Student: What chemical problem does this site on the DUF3253 domain-containing protein pose?

Tutor: Its helices and loops mix charged, polar and greasy groups. An antibody must cover the nonpolar patches while replacing the hydrogen bonds that buried polar groups once made with water. All structures and binding effects here are computed, and none has been tested experimentally.

Student: Here is the target: MTTILHSPTLDSILMVEEALQHMNYPKKTELWKALPKKMMYQTFCLIIDYLEQSGKLLMDKDGRIVWTWNPTMIKKIQKPGVKLR

And the starting antibody Fv: VH: DVQLQESGPSLVKPSQTLSLTCSVTGDSVTSDSWSWIRKFPGNRLEYMGYVGKRGWVYYNPSLKSRISITRDTSKNQYYLDLNSVTTEDTATYYCANHSLKYWGQGTLVTVSA VL: DIVLTQSPATLSVTPGNSVSLSCRASQSIYQFLHWYQQKSHESPRLLIKFANTLESGIPSRFSGSGSGTDFTLSINSVETEDFGMYFCQQANLLPHTFGGGTKLEIK

The predicted pose of the binder on its target:
């Protein structure tokens, strides 16, 4: 039997982000179990890796997740004269 | 500045569907996640679930697929449907925002023949 | 699900005295505990978030402490407006869960 690794959809990534924002400091498995829609654990792990690489979360040494994305902070560091949409 | 208000019938017969509306003002229903919570007689609170910014819904497993949470972005409202109710579903139902900081005033729903 | 056990169930106090309310979690929830007040015929009001952070607009006589599994809400010099129900809520995991409440009543 051959297993093909599936790429996450944008909607699935956003779903994981939102579920994570309803929790604080969960393990990957705790977050995965609480997702609105079931997904393969391997796909979920790809999403978590992507979010970590993009700076939206941090993993601690015990495998727990800290959500670090702060769009309000981005607005505070916006330089004068730069217009964002 | 965010305000929430529950509406719907105060009496529902057993085996029917309990349907409630939450009207949101001061924010768009699509800009946050929105929750339903209920308080039973005897002061036990239960988190029922949420509808998210993109319409994904989380349901408390305790409700065993009896629950449906939907929204209507044009009316700035979201809804609770609870199927096959029994007298044990008698409670005060609250809508609330993501952080459970802003709550509606609550609506008592009695399930009785 | 994470069970929160509040004690005592009822606490009678004379206004002006100080009280402490307990909330114990069935597993560590770190600091991710909130405290609410609910008076008769009102919705819950958030008092303390993340165990010890006073919500904006809440009187400073309220304070919270604890982490892990044991948490305390303290009210210094209880006022007549403080009587009602108090609930703890864990924000660690879904589903969020609530304690059974402590009724604060006049002695």
């Amino acid at each position: 039997m051959t297993t093909i690794l599936h790429s996450p959809t944008l909607d699935s990534i956003l779903m994981v982000e939102e579920a994570l924002q309803h929790m604080n400091y969960p393990k990957k498995t705790e977050l995965w179990k609480a997702l609105p829609k079931k997904m393969m654990y391997q796909t979920f792990c790809l999403i978590i890796d992507y979010l970590e690489q993009s700076g939206k979360l941090l993993m601690d040494k015990d495998g727990r997740i800290v959500w670090t994305w702060n769009p309000t902070m981005i607005k505070k560091i916006q330089k004068p004269g730069v217009k964002l949409r | 500045d965010v305000q929430l208000q529950e509406s719907g019938p105060s009496l529902v017969k057993p085996s029917q569907t309990l349907s409630l509306t939450c009207s949101v003002t001061g924010d768009s229903v699509t800009s946050d996640s929105w929750s339903w919570i209920r308080k039973f007689p005897g002061n036990r609170l239960e988190y029922m679930g949420y509808v998210g910014k993109r319409g994904w819904v989380y349901y408390n497993p305790s409700l065993k697929s009896r629950i449906s949470i939907t929204r209507d972005t044009s009316k700035n409202q979201y809804y609770l449907d609870l199927n096959s109710v029994t007298t044990e579903d008698t409670a005060t139902y609250y809508c609330a925002n993501h952080s459970l900081k802003y709550w509606g005033q609550g609506t008592l729903v009695t399930v009785s023949a | 699900d994470i069970v929160l056990t509040q004690s005592p169930a009822t606490l009678s106090v004379t206004p002006g005295n100080s009280v402490s309310l307990s909330c114990r979690a069935s597993q560590s929830i770190y600091q991710f505990l909130h405290w609410y007040q609910q008076k008769s015929h009102e919705s819950p009001r958030l008092l303390i978030k993340f165990a010890n952070t006073l919500e904006s607009g809440i009187p400073s006589r309220f304070s919270g402490s604890g982490s892990g599994t044991d948490f305390t809400l303290s009210i210094n010099s209880v006022e007549t407006e403080d009587f009602g129900m108090y609930f703890c809520q864990q924000a660690n995991l879904l589903p969020h869960t609530f304690g059974g409440g402590t009724k604060l009543e006049i002695k």

How are the residues labelled?

Tutor: Numbering is sequential along each chain. Antibody residues carry HC or LC, for heavy or light chain; all others are the target's. Each candidate is built from and compared with the reference, the best design so far.

Student: What does HC Val57→Phe/Tyr58→Met do?

Tutor: Predicted binding is much weaker. HC Tyr58 rests against Ala34, whereas methionine only grazes Ala34 and Pro36. HC position 57 hardly reaches Pro36 with either side chain, and HC Trp56 loses that proline. Removing the tyrosine ring may be costly, but the mutations come together.

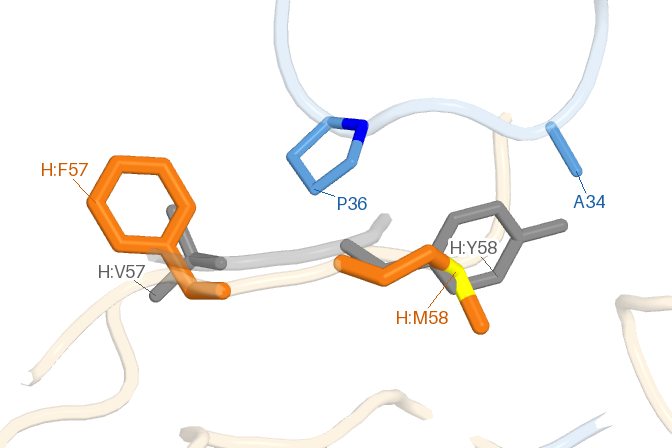
HC Val57→Phe/Tyr58→Met near Ala34 and Pro36, with old side chains gray, new ones orange and target residues blue. Only one of the repeated predictions is pictured each time, with dashes for its possible hydrogen bonds; the text goes by what most predictions agree on, which may be fewer bonds.

Student: And HC Tyr58→Trp?

Tutor: It gives stronger predicted binding and becomes the reference. Where tyrosine leans on Ala34, tryptophan hydrogen-bonds to that residue's backbone and lies against Pro36. An indole plausibly suits this spot by combining an NH donor with a broad face for proline.

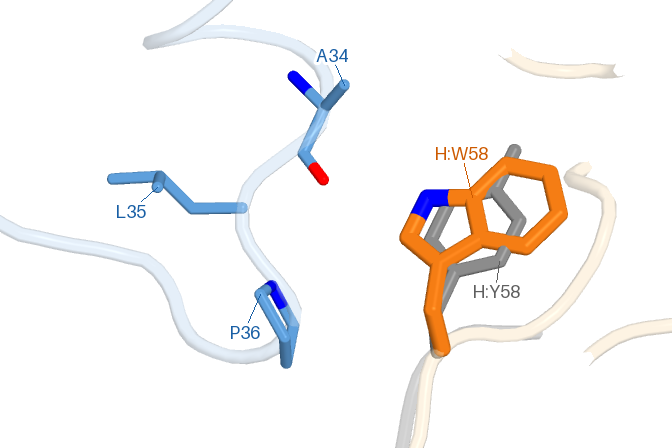
HC Tyr58→Trp beside Ala34, Leu35 and Pro36.

Student: What about HC Trp58→His?

Tutor: Predicted binding becomes much weaker. The backbone bond and Pro36 contact disappear, leaving a glancing touch on Ala34. Histidine also offers a ring NH, but probably lacks the reach and surface.

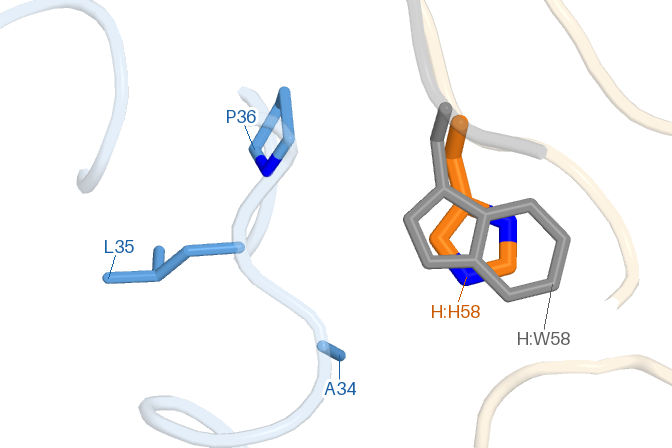
HC Trp58→His beside Ala34, Leu35 and Pro36.

Student: How does LC Phe32→Tyr fare?

Tutor: Predicted binding is about the same, so the reference stays. Either ring sits against Asn24 and Tyr25, and the added hydroxyl finds no target partner.

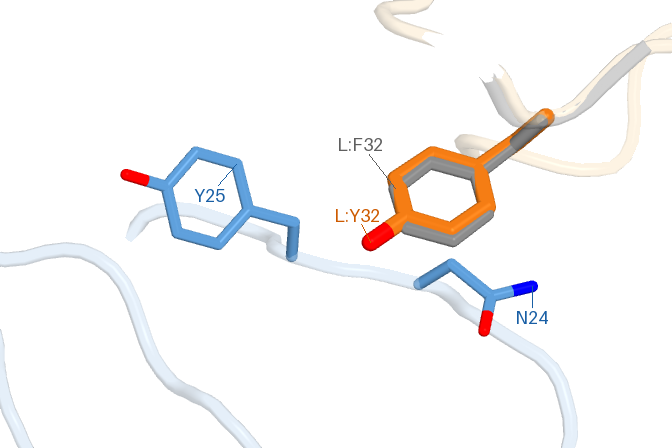
LC Phe32→Tyr with Asn24 and Tyr25.

Student: What happens with HC Trp56→Val?

Tutor: There is little change in predicted binding, and tryptophan stays. It spans Asp11, Met15, Glu18, Pro36 and Lys37, while valine meets only Leu14 and Met15. New contacts from HC Tyr50 to Glu18 and Ala19 may compensate, or much of that broad coverage may contribute little.

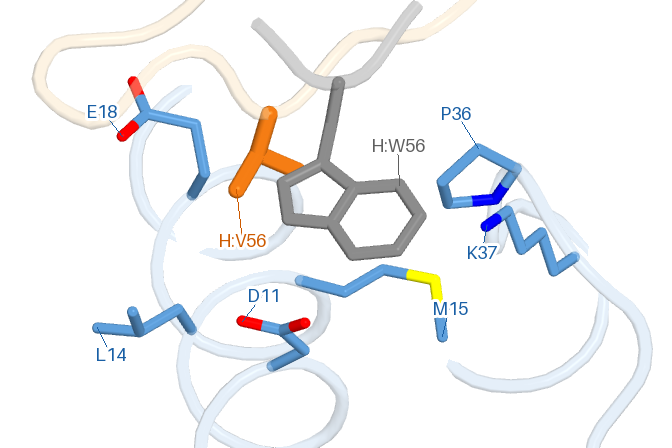
HC Trp56→Val among Asp11, Leu14, Met15, Glu18, Pro36 and Lys37.

Student: And HC Ser33→Asn?

Tutor: The prediction is much weaker binding. Asparagine keeps serine's hydrogen bond and contact with His22, but HC His98 loses its hold on His22 and its bond to the Gln21 backbone. The larger side chain seems to disturb a neighbor while satisfying itself.

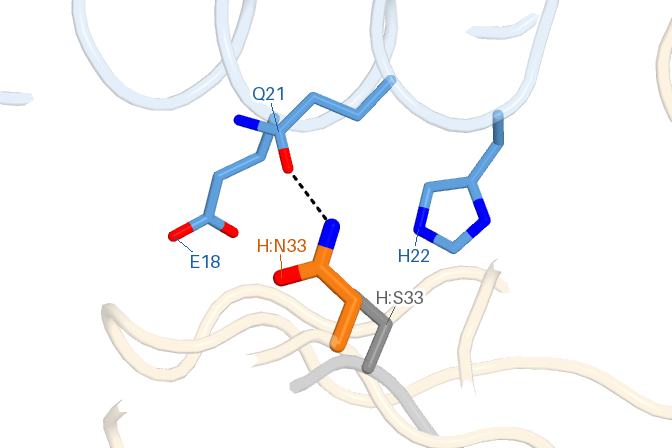
HC Ser33→Asn near Glu18, Gln21 and His22.

Student: What about HC Ser33→Thr/Arg54→Asn?

Tutor: Predicted binding is far weaker. Threonine touches His22 without serine's hydrogen bond. HC Asn54 still meets Leu14 and bonds to its backbone, but lacks the bond that arginine's backbone makes to Glu18. A positive charge also leaves this acidic neighborhood. Either mutation could be responsible.

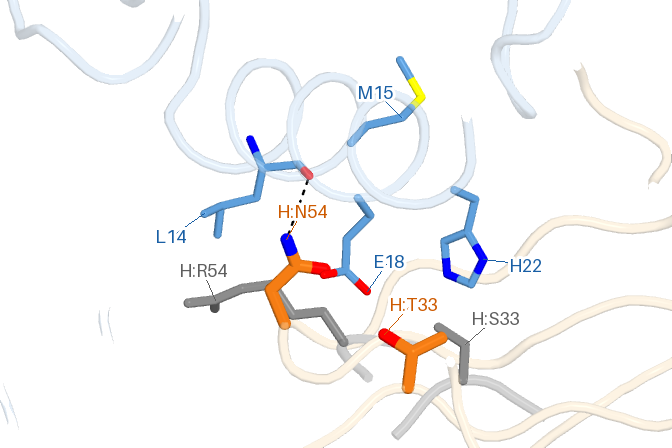
HC Ser33→Thr/Arg54→Asn with Leu14, Met15, Glu18 and His22.

Student: How does LC Phe32→Tyr/Ala91→Asp do?

Tutor: Predicted binding is stronger, and both mutations enter the reference. LC Asp91 keeps alanine's backbone bond to Asn24 and adds one through its carboxylate, a natural acceptor for an amide. LC Tyr32 retains Asn24 but loses Tyr25, while HC Tyr50 gains a bond to His22. Since LC Phe32→Tyr alone is neutral, the gain probably comes from aspartate or the combination.

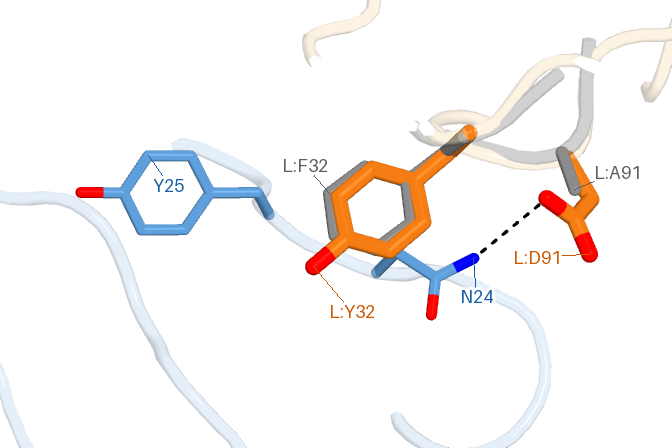
LC Phe32→Tyr/Ala91→Asp beside Asn24 and Tyr25.

Student: What does HC Gly52→Tyr/LC Asp91→Ser do?

Tutor: It makes predicted binding much weaker. Serine preserves aspartate's hydrogen bonding to Asn24. Where glycine only skims Glu18, tyrosine presses against Glu18, Ala19, His22 and Pro36, but HC Tyr50 loses its His22 bond and HC Trp56 loses Asp11 and Glu18. Crowding is a plausible cause, though neither mutation is isolated.

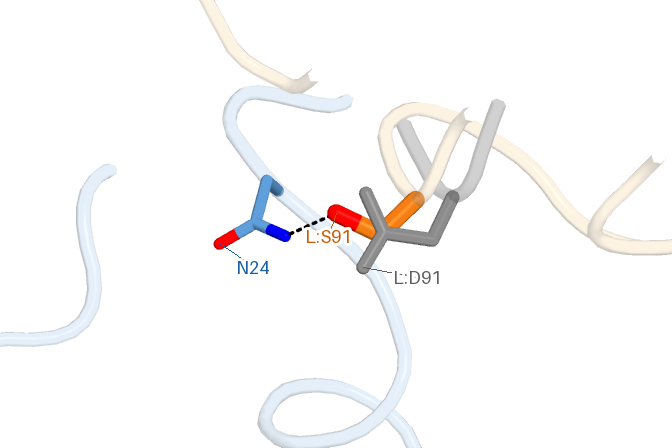
LC Asp91→Ser next to Asn24.

Student: And HC Tyr50→Gly/LC Leu93→Tyr?

Tutor: Much weaker binding is predicted. Glycine gives up tyrosine's bond and contact with His22, and HC Ser33 loses His22 too, although HC Trp58 now reaches it. LC Leu93 nestles against Met23, Pro26 and Glu30, whereas tyrosine merely brushes Glu30 and Arg64. Both patches change, so the cost cannot be divided.

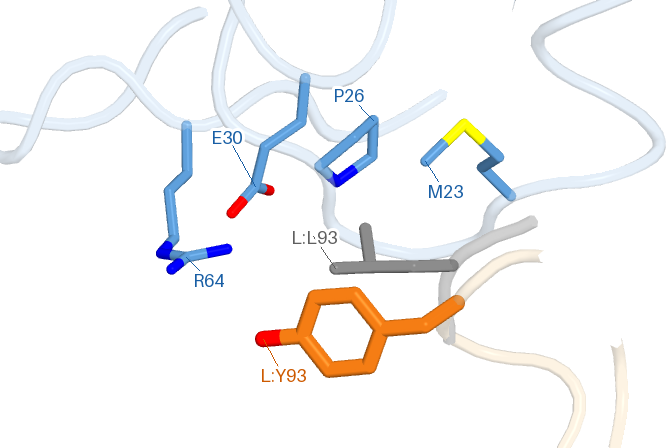
LC Leu93→Tyr near Met23, Pro26, Glu30 and Arg64.

Student: What about HC Tyr50→Val?

Tutor: Predicted binding is far weaker. Valine still touches His22 but cannot hydrogen-bond to it, and HC Ser33 no longer fits closely against that histidine. This suggests that His22 needs tyrosine's ring, its hydroxyl or both, beyond a simple greasy contact.

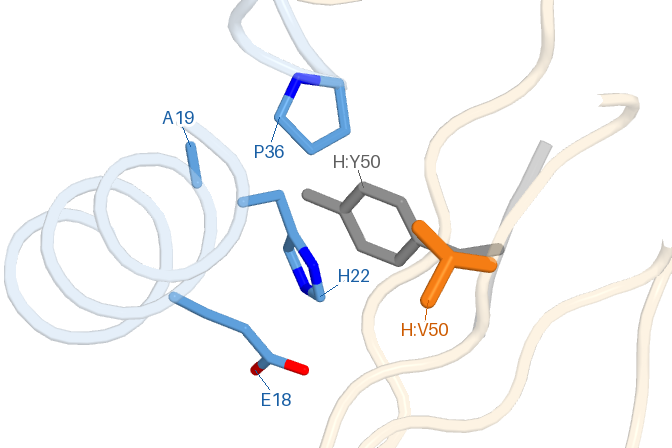
HC Tyr50→Val with Glu18, Ala19, His22 and Pro36.

Student: How does LC Gln27→Arg/Asn92→His fare?

Tutor: This candidate has stronger predicted binding and becomes the reference. Glutamine scarcely reaches Glu30, while arginine forms a salt bridge with it, despite the like charge of nearby Arg64. LC His92 keeps the backbone-to-backbone bond with Asn24, trades a bond to the Tyr25 backbone for one to the Asn24 backbone, and rests against Tyr25. LC Tyr32 also regains Tyr25. Charge pairing and ring contact could both help.

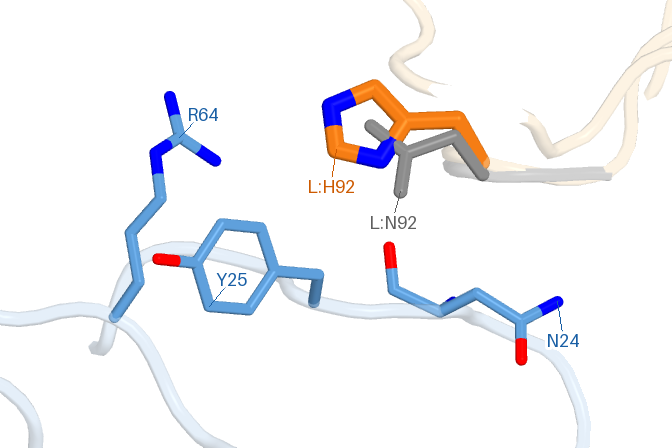
LC Asn92→His beside Asn24, Tyr25 and Arg64.

Student: What happens with LC Asp91→Ala?

Tutor: Predicted binding is essentially unchanged, so aspartate stays. The side-chain bond to Asn24 goes, the backbone bond remains, and HC Trp58 gains contact with Pro36. The carboxylate thus looks dispensable in this reference, whatever it contributes in the earlier one.

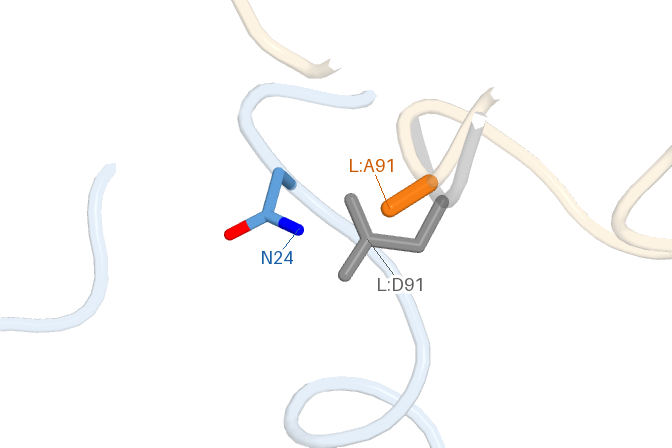
LC Asp91→Ala next to Asn24.

Student: And LC Tyr32→Glu/His96→Tyr?

Tutor: Predicted binding turns much weaker. Glutamate keeps the Asn24 contact but loses Tyr25. LC Tyr96 preserves histidine's bond to the His22 backbone and adds contact with that residue. A charge replacing a ring could hurt, as could extra bulk near His22; the contacts do not settle which.

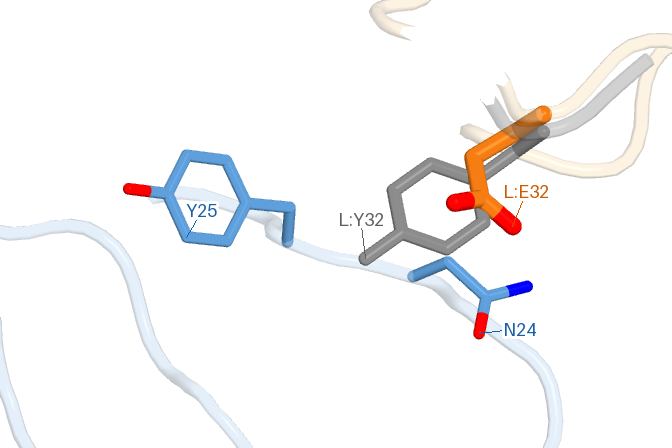
LC Tyr32→Glu beside Asn24 and Tyr25.

Student: What about LC Tyr32→His/Leu93→Ile?

Tutor: Weaker binding is predicted. Histidine touches Asn24 but no longer Tyr25, and isoleucine keeps Met23 and Glu30 but loses Pro26. A smaller ring and a differently branched side chain may each fit less well, though their effects are not separated.

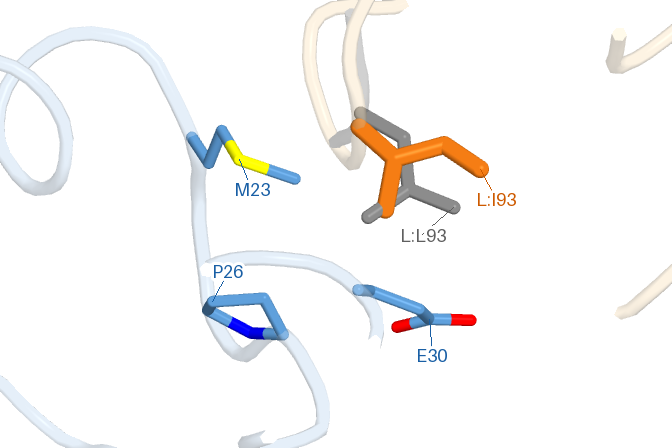
LC Leu93→Ile with Met23, Pro26 and Glu30.

Student: Which design is best overall?

Tutor: The one carrying HC Tyr58→Trp and LC Gln27→Arg/Phe32→Tyr/Ala91→Asp/Asn92→His. Its predicted binding is much stronger than the starting antibody's, and its interface is modeled with confidence.

Its sequence is: VH: DVQLQESGPSLVKPSQTLSLTCSVTGDSVTSDSWSWIRKFPGNRLEYMGYVGKRGWVWYNPSLKSRISITRDTSKNQYYLDLNSVTTEDTATYYCANHSLKYWGQGTLVTVSA VL: DIVLTQSPATLSVTPGNSVSLSCRASRSIYQYLHWYQQKSHESPRLLIKFANTLESGIPSRFSGSGSGTDFTLSINSVETEDFGMYFCQQDHLLPHTFGGGTKLEIK

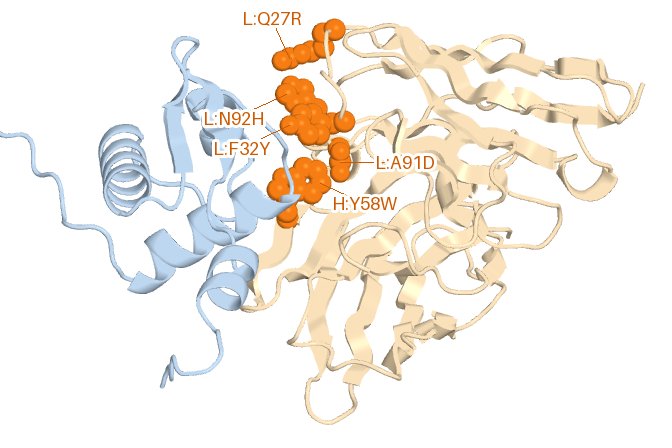
The whole final complex, with the target pale blue, the antibody pale orange and side chains that differ from the start as orange spheres.

Student: So what does this target want from a binder?

Tutor: The predictions favor a close polar fit around His22: small HC Ser33 and aromatic HC Tyr50, with HC His98 and LC His96 as hydrogen-bond partners. Beside Ala34 and Pro36 they favor tryptophan at HC 58, although its contacts are not steady in the final model. HC 56 accepts either tryptophan or valine.

At Asn24 and Tyr25, they favor backbone bonds from LC 91 and 92, with phenylalanine or tyrosine at LC 32; LC 91 can be alanine or aspartate. LC Leu93 suits the Met23 and Pro26 patch, and LC Arg27 facing Glu30 is favored together with LC His92.

They argue against asparagine at HC 33, valine at HC 50 and histidine at HC 58. From paired mutations, they more tentatively discourage bulk at HC 52, glutamate or histidine at LC 32, and replacing LC Leu93. Above all, avoid gaining a contact at the expense of the network around His22.